The starting design was a 113-residue nanobody that sat against a set of strands and neighbouring loops on its target, a glyoxalase/bleomycin resistance protein/dioxygenase from Bacteroidota.

Target sequence: MDYLEAFSGFSVGDLNLARKFYKENLGLDVRNNSMGFLELHISGNRPVIVYPKSDHQPASFTIYNFVVADIEQTVGDLTRQGVTFEQYKGAIATDTQGISRSKHGPAIAWFKDPSGNILSIIQSHTS

Starting nanobody: QVQLQESGGGLVQPGGSLRLSCAASGTIHSFFLAGWYRQAPGKERELVASIFLHGYTLYAESVEGRFTISRDNVKNTLYLQMNSLKPEDTAMYYCRDYFESSWGQGTQVTVSS

Predicted structure:
């Protein structure tokens, strides 16, 4: 596949709540675009486009993943900043902080934005 | 170098209609994230309409119900259909594609009795 550009995007039901969440709760570089959407400026990537949609329906899967050096520290910091991490049981059972650990993959924690979009924090491999 | 060119402006009576066109010359300008802006004399440039991925559109309150943004991927052209024009719609109109960083010369719309 030959391509000229690539970028990602997702919808939210309320752009103002999303702006507050991604900027204040997650601490991301969030910019307004004059066309009426948000840009999440993620290092090493084209900006992620966050656009308003009055009939927004959140996906049942993770739409964006952040790889971090220390998941325990990151989850702890985000919890103190007001992020609620999802709690699961069974095969992806989480600890009390919301961190799921498995022998076959990295530690991972999930949370939702105000529109119900699912995001994750993934522990990097340190070598 | 400007890669977008606006056209279709002109002089029209109140209640009239115009269709603006925006032609793209670059290969990355596909108008899947695009918009129309306008600037009246002595005023700041303002968004008029935008069109997003999957066809979702936004309009300024002052033009909602009267203007329609659309695109034609075969012609690689962005359109603004302007109906029920009012004197307050008088402005220079500009198009933008998300990948375009500079403004074109625009196309003048003048609505006068």

All structures and binding outcomes here were computed, and none was measured. Residues are numbered sequentially along each chain, without an antibody numbering scheme.

The binder used all three of its CDR loops. In CDR1, Phe32 and Leu33 rested on the target's Phe7. CDR2 covered the target's Met35 to Phe37 and Tyr51 to Lys53, with the binder's Ser50 hydrogen-bonded to the Met35 backbone. In CDR3, Tyr98 lay against the target's Phe37 and Ile49, and Phe99 against its Glu5, Phe7 and Arg46. From the framework, Tyr37 hydrogen-bonded to the target's Ser34 and Leu47 leaned on its Met35.

Each round made replacements in the template, meaning the best binder so far, and was judged against it.

## Round 1: Phe52→Leu and Tyr56→Val

In CDR2, Phe52 had touched the target's Met35, Phe37, Tyr51 and Pro52, and Tyr56 its Pro52 and Lys53. The change was predicted to help binding greatly, and the variant became the template.

Leu52 kept to the target's Phe37, and Val56 met its Tyr51 and Lys53. The binder's Leu53 also reached the target's Tyr51, and Tyr98 its Met35. Smaller hydrophobic side chains may have let the loop settle better, although neither replacement could be credited alone.

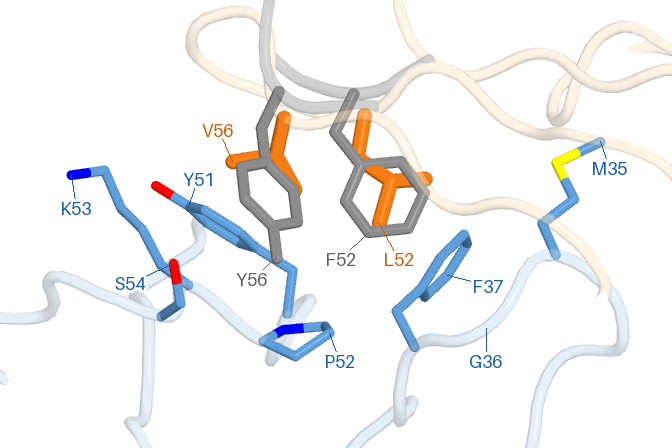
Phe52→Leu and Tyr56→Val near the target's Met35, Phe37, Tyr51, Pro52 and Lys53, with old side chains gray, new ones orange and target residues blue. These views use one predicted model apiece and draw its polar contacts as dashes; a bond that most other predictions lack is treated as absent in the text.

## Round 2: Leu53→Lys

Leu53, in CDR2, had lain against the target's Phe7 and Tyr51. Benchmarked against the template, the variant ranked lower for predicted binding and was set aside.

The lysine retained the target's Tyr51 but lost its Phe7, and the binder's Tyr98 lost its hydrogen bond to the target's Glu39. A charged tip probably suited this aromatic patch less well than leucine's branched hydrocarbon.

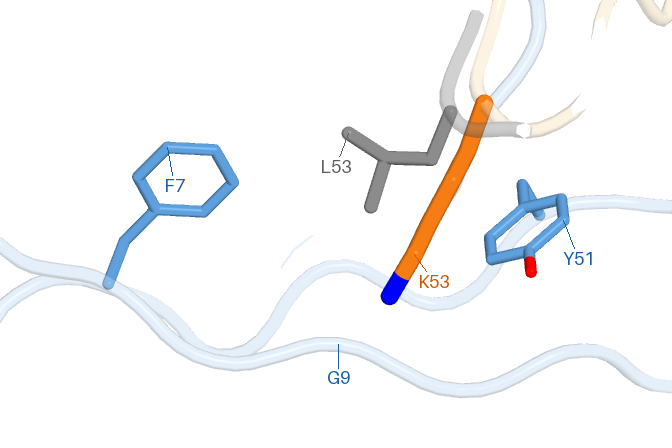
Leu53→Lys beside the target's Phe7, Gly9 and Tyr51.

## Round 3: Ile28→Met and Ala34→Val

In CDR1, Ile28 had grazed the target's Leu4, and Ala34 its Met35. In modelled binding, the advantage went to the template.

Met28 found no lasting partner, and Val34 still only brushed the target's Met35. The binder's Leu53 gained the target's Ile49, and Arg96 its Met35, so the contacts did not explain the decline.

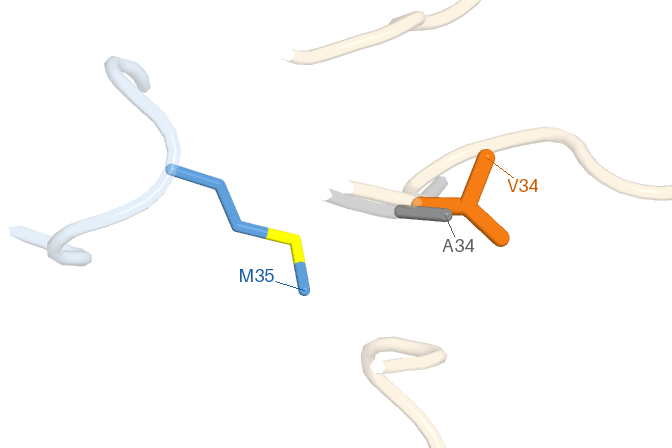
Ala34→Val next to the target's Met35.

## Round 4: Ala34→Tyr and Ser50→Asn

Ala34 of CDR1 had just reached the target's Met35, while Ser50 of CDR2 packed against that residue and hydrogen-bonded to its backbone. The change was predicted to hurt binding severely and was dropped.

The variant could not be placed reliably on the target. Both side chains had grown, so crowding around the target's Met35 was plausible, but either could have been responsible.

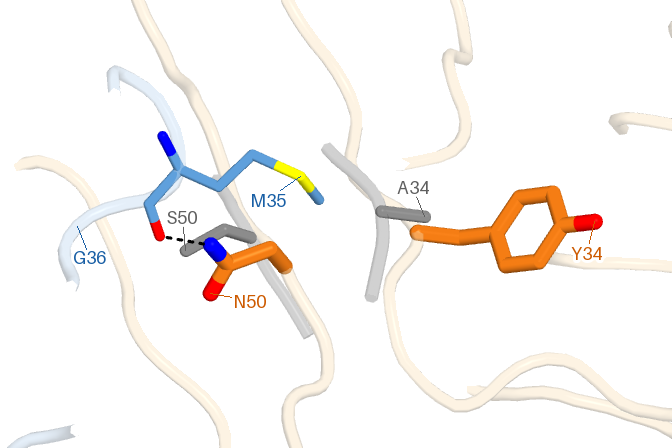
Ser50→Asn and Ala34→Tyr near the target's Met35 and Gly36.

## Round 5: Phe32→Leu and Leu52→Phe

Phe32 of CDR1 had rested on the target's Phe7, and Leu52 of CDR2 on its Phe37. The variant ranked below the template for computed binding.

Leu32 made no consistent contact. The restored Phe52 spread over the target's Met35, Gly36, Phe37, Tyr51 and Pro52, while the binder's Leu58 lost that proline. The ring may have displaced its neighbour, though the two replacements could not be separated. Touching more of the target did not guarantee a better prediction.

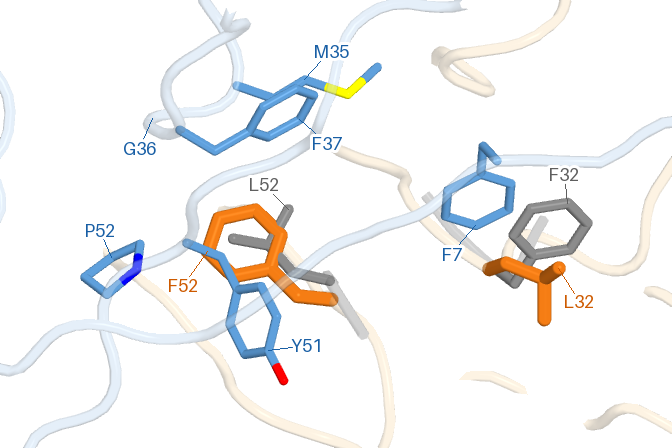
Leu52→Phe and Phe32→Leu with the target's Phe7, Met35, Phe37, Tyr51 and Pro52.

## Round 6: Ile28→Phe and Phe99→Trp

Ile28 of CDR1 had skimmed the target's Leu4, and Phe99 of CDR3 had met its Glu5, Phe7 and Arg46. Predicted binding came out roughly tied, so the template stayed.

Trp99 kept the same partners, and Phe28 had no stable one. Elsewhere, the binder's Leu53 gained the target's Ile49, while Leu33 lost its Phe7 and Tyr98 its Met35. Position 99 apparently had room for a larger ring, with no evident benefit.

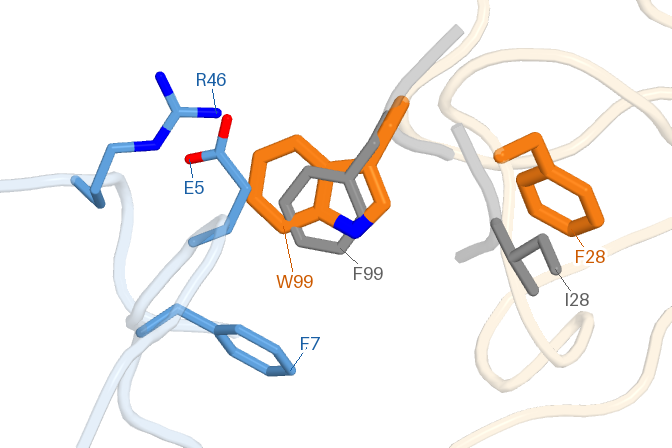
Phe99→Trp and Ile28→Phe near the target's Glu5, Phe7 and Arg46.

## Round 7: Tyr98→Phe

In the template, Tyr98 of CDR3 had contacted the target's Asn33, Met35, Phe37, Glu39 and Ile49, with a hydrogen bond to Glu39. Removing its hydroxyl was predicted to hurt binding badly, and the template stood.

Phe98 held only the target's Phe37 and Ile49, and the binder's Phe99 slipped off its Arg46. The hydroxyl probably anchored CDR3 by pairing with the glutamate at the polar edge of a hydrophobic patch.

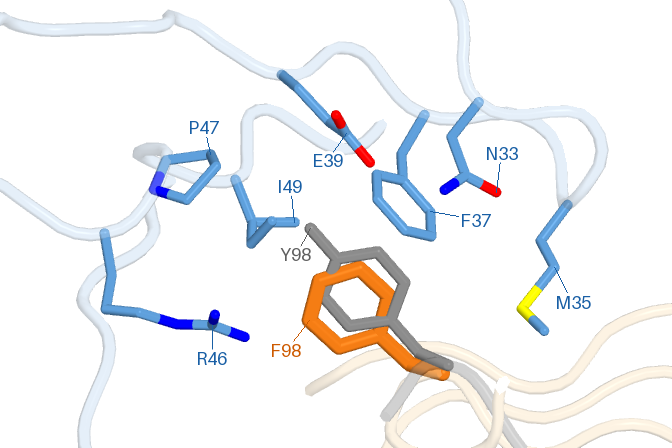
Tyr98→Phe among the target's Asn33, Met35, Phe37, Glu39 and Ile49.

## Round 8: Val56→Thr

Val56, in CDR2, had sat against the target's Tyr51 and Lys53. Compared with the template, the variant ranked lower for predicted binding and was not kept.

Thr56 only brushed the target's Pro52 and Lys53. Threonine resembles valine in shape but has a hydroxyl in place of one methyl, so the loss suggested that this spot preferred a nonpolar surface.

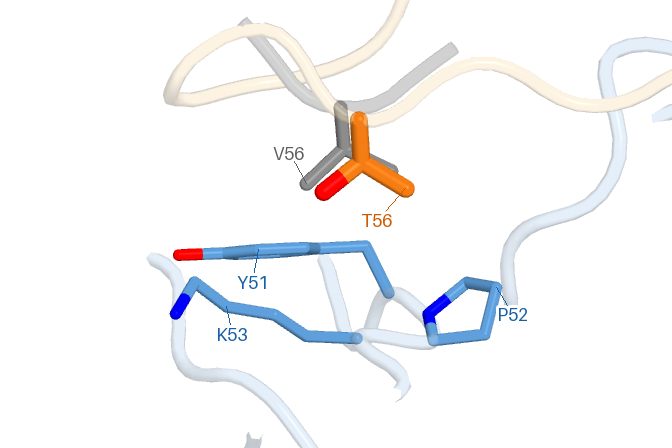
Val56→Thr beside the target's Tyr51, Pro52 and Lys53.

## Round 9: His29→Ala and Val56→Thr

His29 of CDR1 had lightly touched the target's Glu5, and Val56 of CDR2 had rested on its Tyr51 and Lys53. The template held the advantage in computed binding.

Ala29 had no regular partner, and Thr56 again made only glancing contact. Because the threonine had been unfavorable by itself, this round said little about position 29.

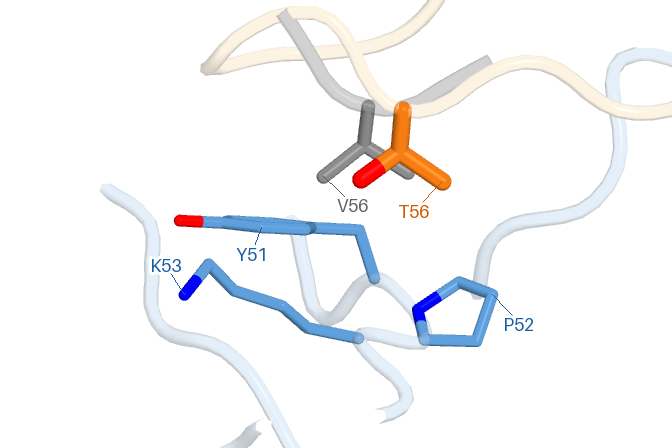
Val56→Thr with the target's Tyr51, Pro52 and Lys53.

## Round 10: Leu58→Asn and Phe99→Leu

Leu58 of CDR2 had covered the target's Gly36 and Pro52, and Phe99 of CDR3 its Glu5, Phe7 and Arg46. The change was expected to hurt binding and was discarded.

Asn58 traded its packing for a hydrogen bond to the target's Met35 backbone, and Leu99 kept only its Glu5. The new bond apparently did not repay the packing lost across the two sites.

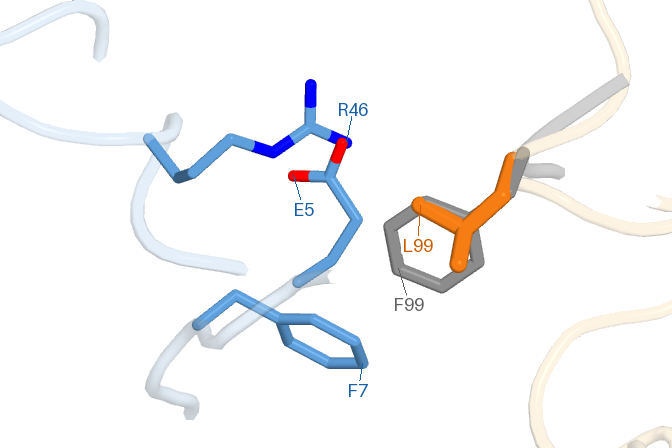
Phe99→Leu near the target's Glu5, Phe7 and Arg46.

## Round 11: His54→Ala

His54, in CDR2, had hydrogen-bonded to the target's Tyr51. The variant ranked higher for predicted binding and became the new template.

Ala54 packed against that tyrosine instead. The binder's Leu52 gained the target's Met35 and Pro52, and Leu53 its Ile49. Removing the bulky ring probably let CDR2 sit closer, which seemed to be worth more than the hydrogen bond.

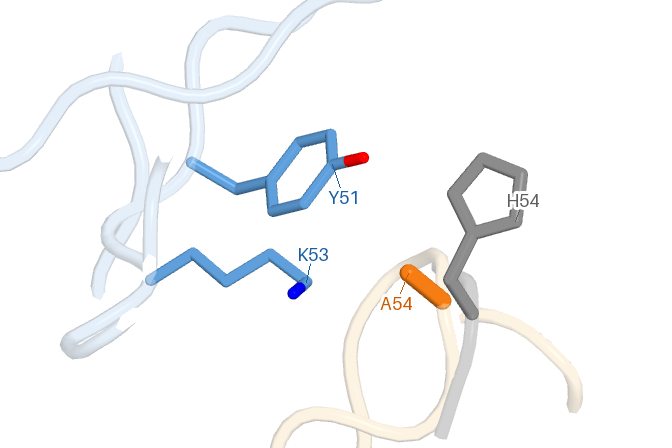
His54→Ala beside the target's Tyr51 and Lys53.

## Round 12: Ser50→Asp and Leu52→Asp

In CDR2, Ser50 had hydrogen-bonded to the target's Met35 backbone, and Leu52 had nestled among its Met35, Phe37, Tyr51 and Pro52. In modelled binding, the template won by a wide margin.

No dependable pose emerged. Carboxylates are costly to take out of water, and this largely nonpolar patch probably offered little compensation.

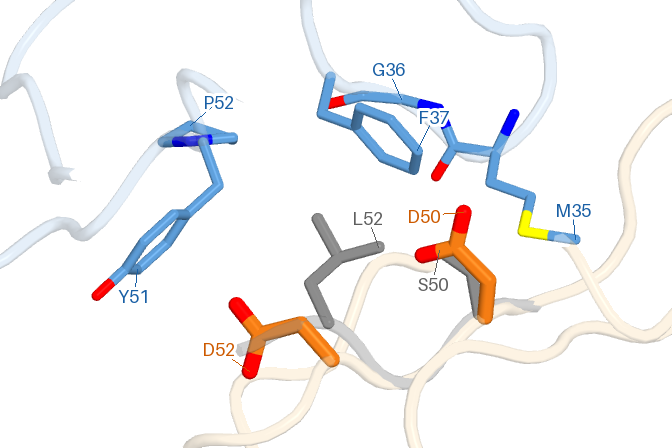
Leu52→Asp and Ser50→Asp, laid onto the earlier design's pose, near the target's Met35, Phe37, Tyr51 and Pro52.

## Round 13: Leu52→Ser

Leu52 of CDR2 had filled the space by the target's Met35, Phe37, Tyr51 and Pro52. This change was predicted to weaken binding sharply, leaving the template in place.

The variant's position on the target was again uncertain. A small, uncharged polar residue was enough to cause this, suggesting that the site needed hydrophobic bulk, which both leucine and phenylalanine had supplied.

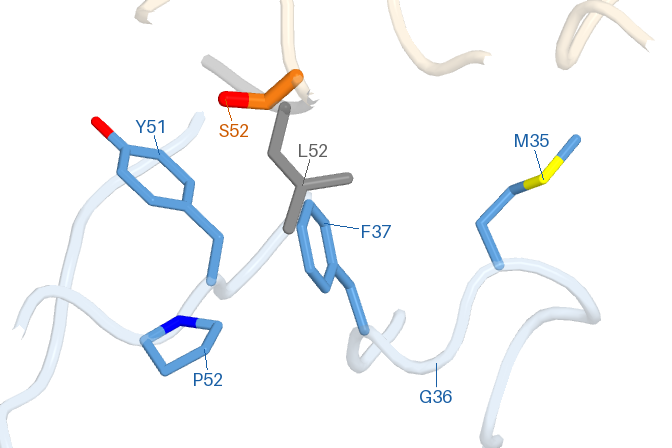
Leu52→Ser among the target's Met35, Phe37, Tyr51 and Pro52.

## Round 14: Glu100→Asp

Glu100, in CDR3, had made no sustained contact with the target. The variant ranked about equally with the template for predicted binding and was not adopted.

Asp100 likewise stayed clear, although the binder's Leu52 lost the target's Pro52. Shortening an acidic side chain outside the interface probably mattered little.

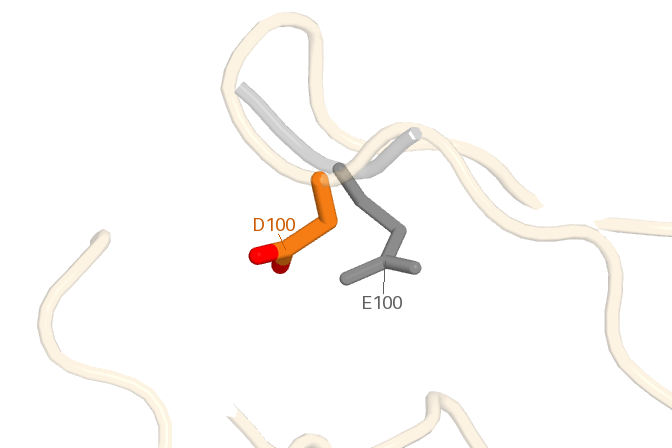
Glu100→Asp, with no target residue close enough to be drawn.

## Round 15: Arg96→Pro and Phe99→Gln

In CDR3, Arg96 had grazed the target's Met35, and Phe99 had lain on its Glu5 and Phe7. Computed binding strongly favored the template.

The variant had no trustworthy placement. Proline restricts the backbone and may have distorted the base of the loop, while glutamine removed an aromatic surface. Either could have accounted for the result.

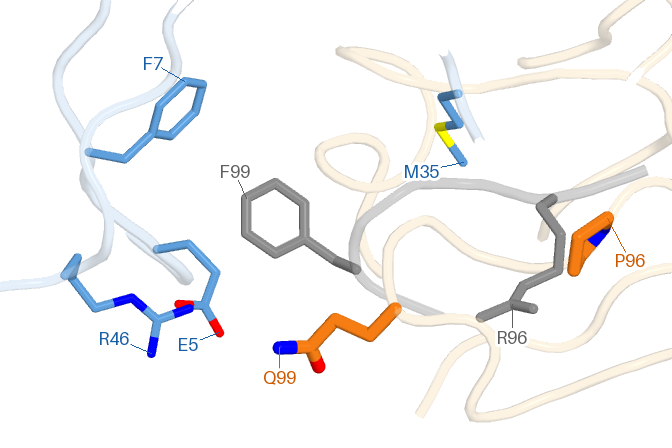
Phe99→Gln and Arg96→Pro, laid onto the earlier design's pose, near the target's Glu5, Phe7, Met35 and Arg46.

## Round 16: Leu33→Val and Tyr98→Phe

Leu33 of CDR1 had touched the target's Phe7 and Phe37, and Tyr98 of CDR3 its Phe37 and Ile49. The change was predicted to hurt binding greatly and was dropped.

The shorter Val33 lost the target's Phe7, while Phe98 kept the tyrosine's partners. Round 7 made the missing hydroxyl a likely cause, but this template had shown no steady bond to the target's Glu39, so the contacts supported that explanation only in part.

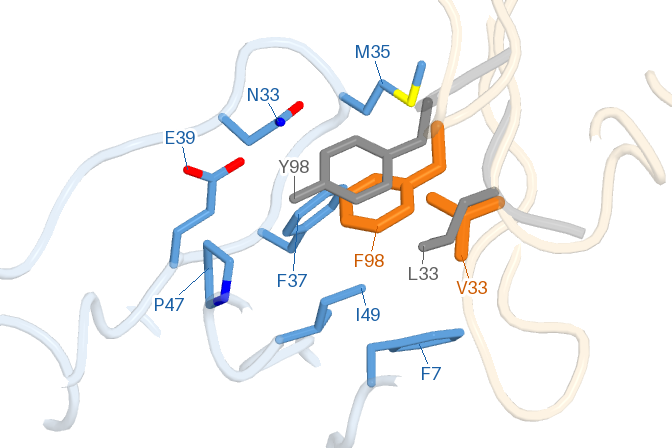
Tyr98→Phe and Leu33→Val with the target's Phe7, Phe37, Glu39 and Ile49.

## Round 17: His29→Arg and Phe32→Val

In CDR1, His29 had lacked a steady partner in this template, and Phe32 had rested on the target's Phe7. The variant ranked higher for predicted binding and became the template.

Arg29 formed a salt bridge with the target's Glu5, while Val32 only skimmed its Phe7. The binder's Ala54 gained the target's Lys53, and Tyr98 its Asn33 and Glu39. Arginine's reach and positive charge offered a plausible explanation, but neither replacement was tested alone.

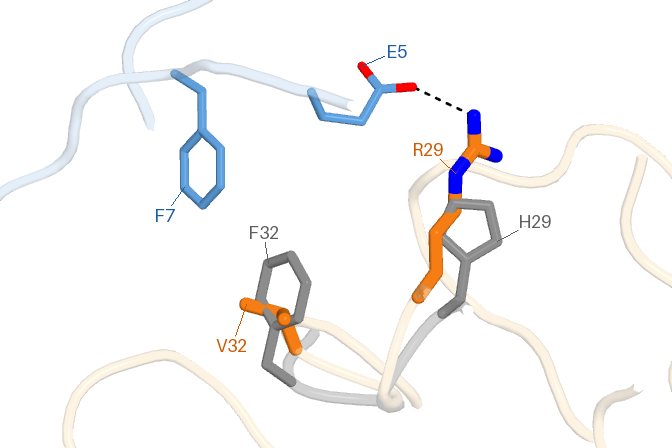
His29→Arg and Phe32→Val beside the target's Glu5 and Phe7.

## What the predictions favored

The best design overall carried His29→Arg, Phe32→Val, Phe52→Leu, His54→Ala and Tyr56→Val. It ranked far above the start for predicted binding, with moderate confidence in its modelled interface.

Final nanobody: QVQLQESGGGLVQPGGSLRLSCAASGTIRSFVLAGWYRQAPGKERELVASILLAGVTLYAESVEGRFTISRDNVKNTLYLQMNSLKPEDTAMYYCRDYFESSWGQGTQVTVSS

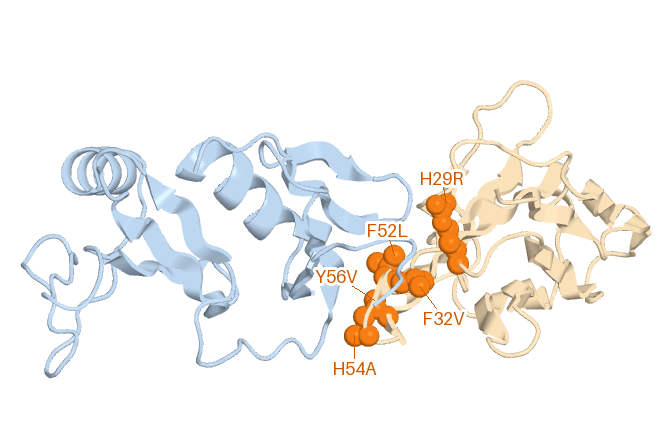
The whole final complex, with the target pale blue, the binder pale orange and side chains that differ from the start as orange spheres.

The predictions favored a compact, hydrophobic CDR2: leucine at 52 against the target's Met35, Phe37, Tyr51 and Pro52, leucine at 53 against its Phe7 and Tyr51, and alanine at 54 and valine at 56 beside its Tyr51 and Lys53. In CDR3 they favored tyrosine at 98, with its ring on the target's Phe37 and Ile49 and its hydroxyl near Glu39.

Evidence from paired replacements was less certain. It pointed to an aromatic ring at binder position 99, leucines at 33 and 58, a small serine at 50 bonding to the target's Met35 backbone, and arginine at 29 facing its Glu5. The binder's Tyr37 and Leu47 also lined the interface but were never varied.

The predictions argued against polar or charged residues at binder positions 52, 53 and 56, against removing the Tyr98 hydroxyl and, more tentatively, against extra bulk around the target's Met35 or proline at the base of CDR3.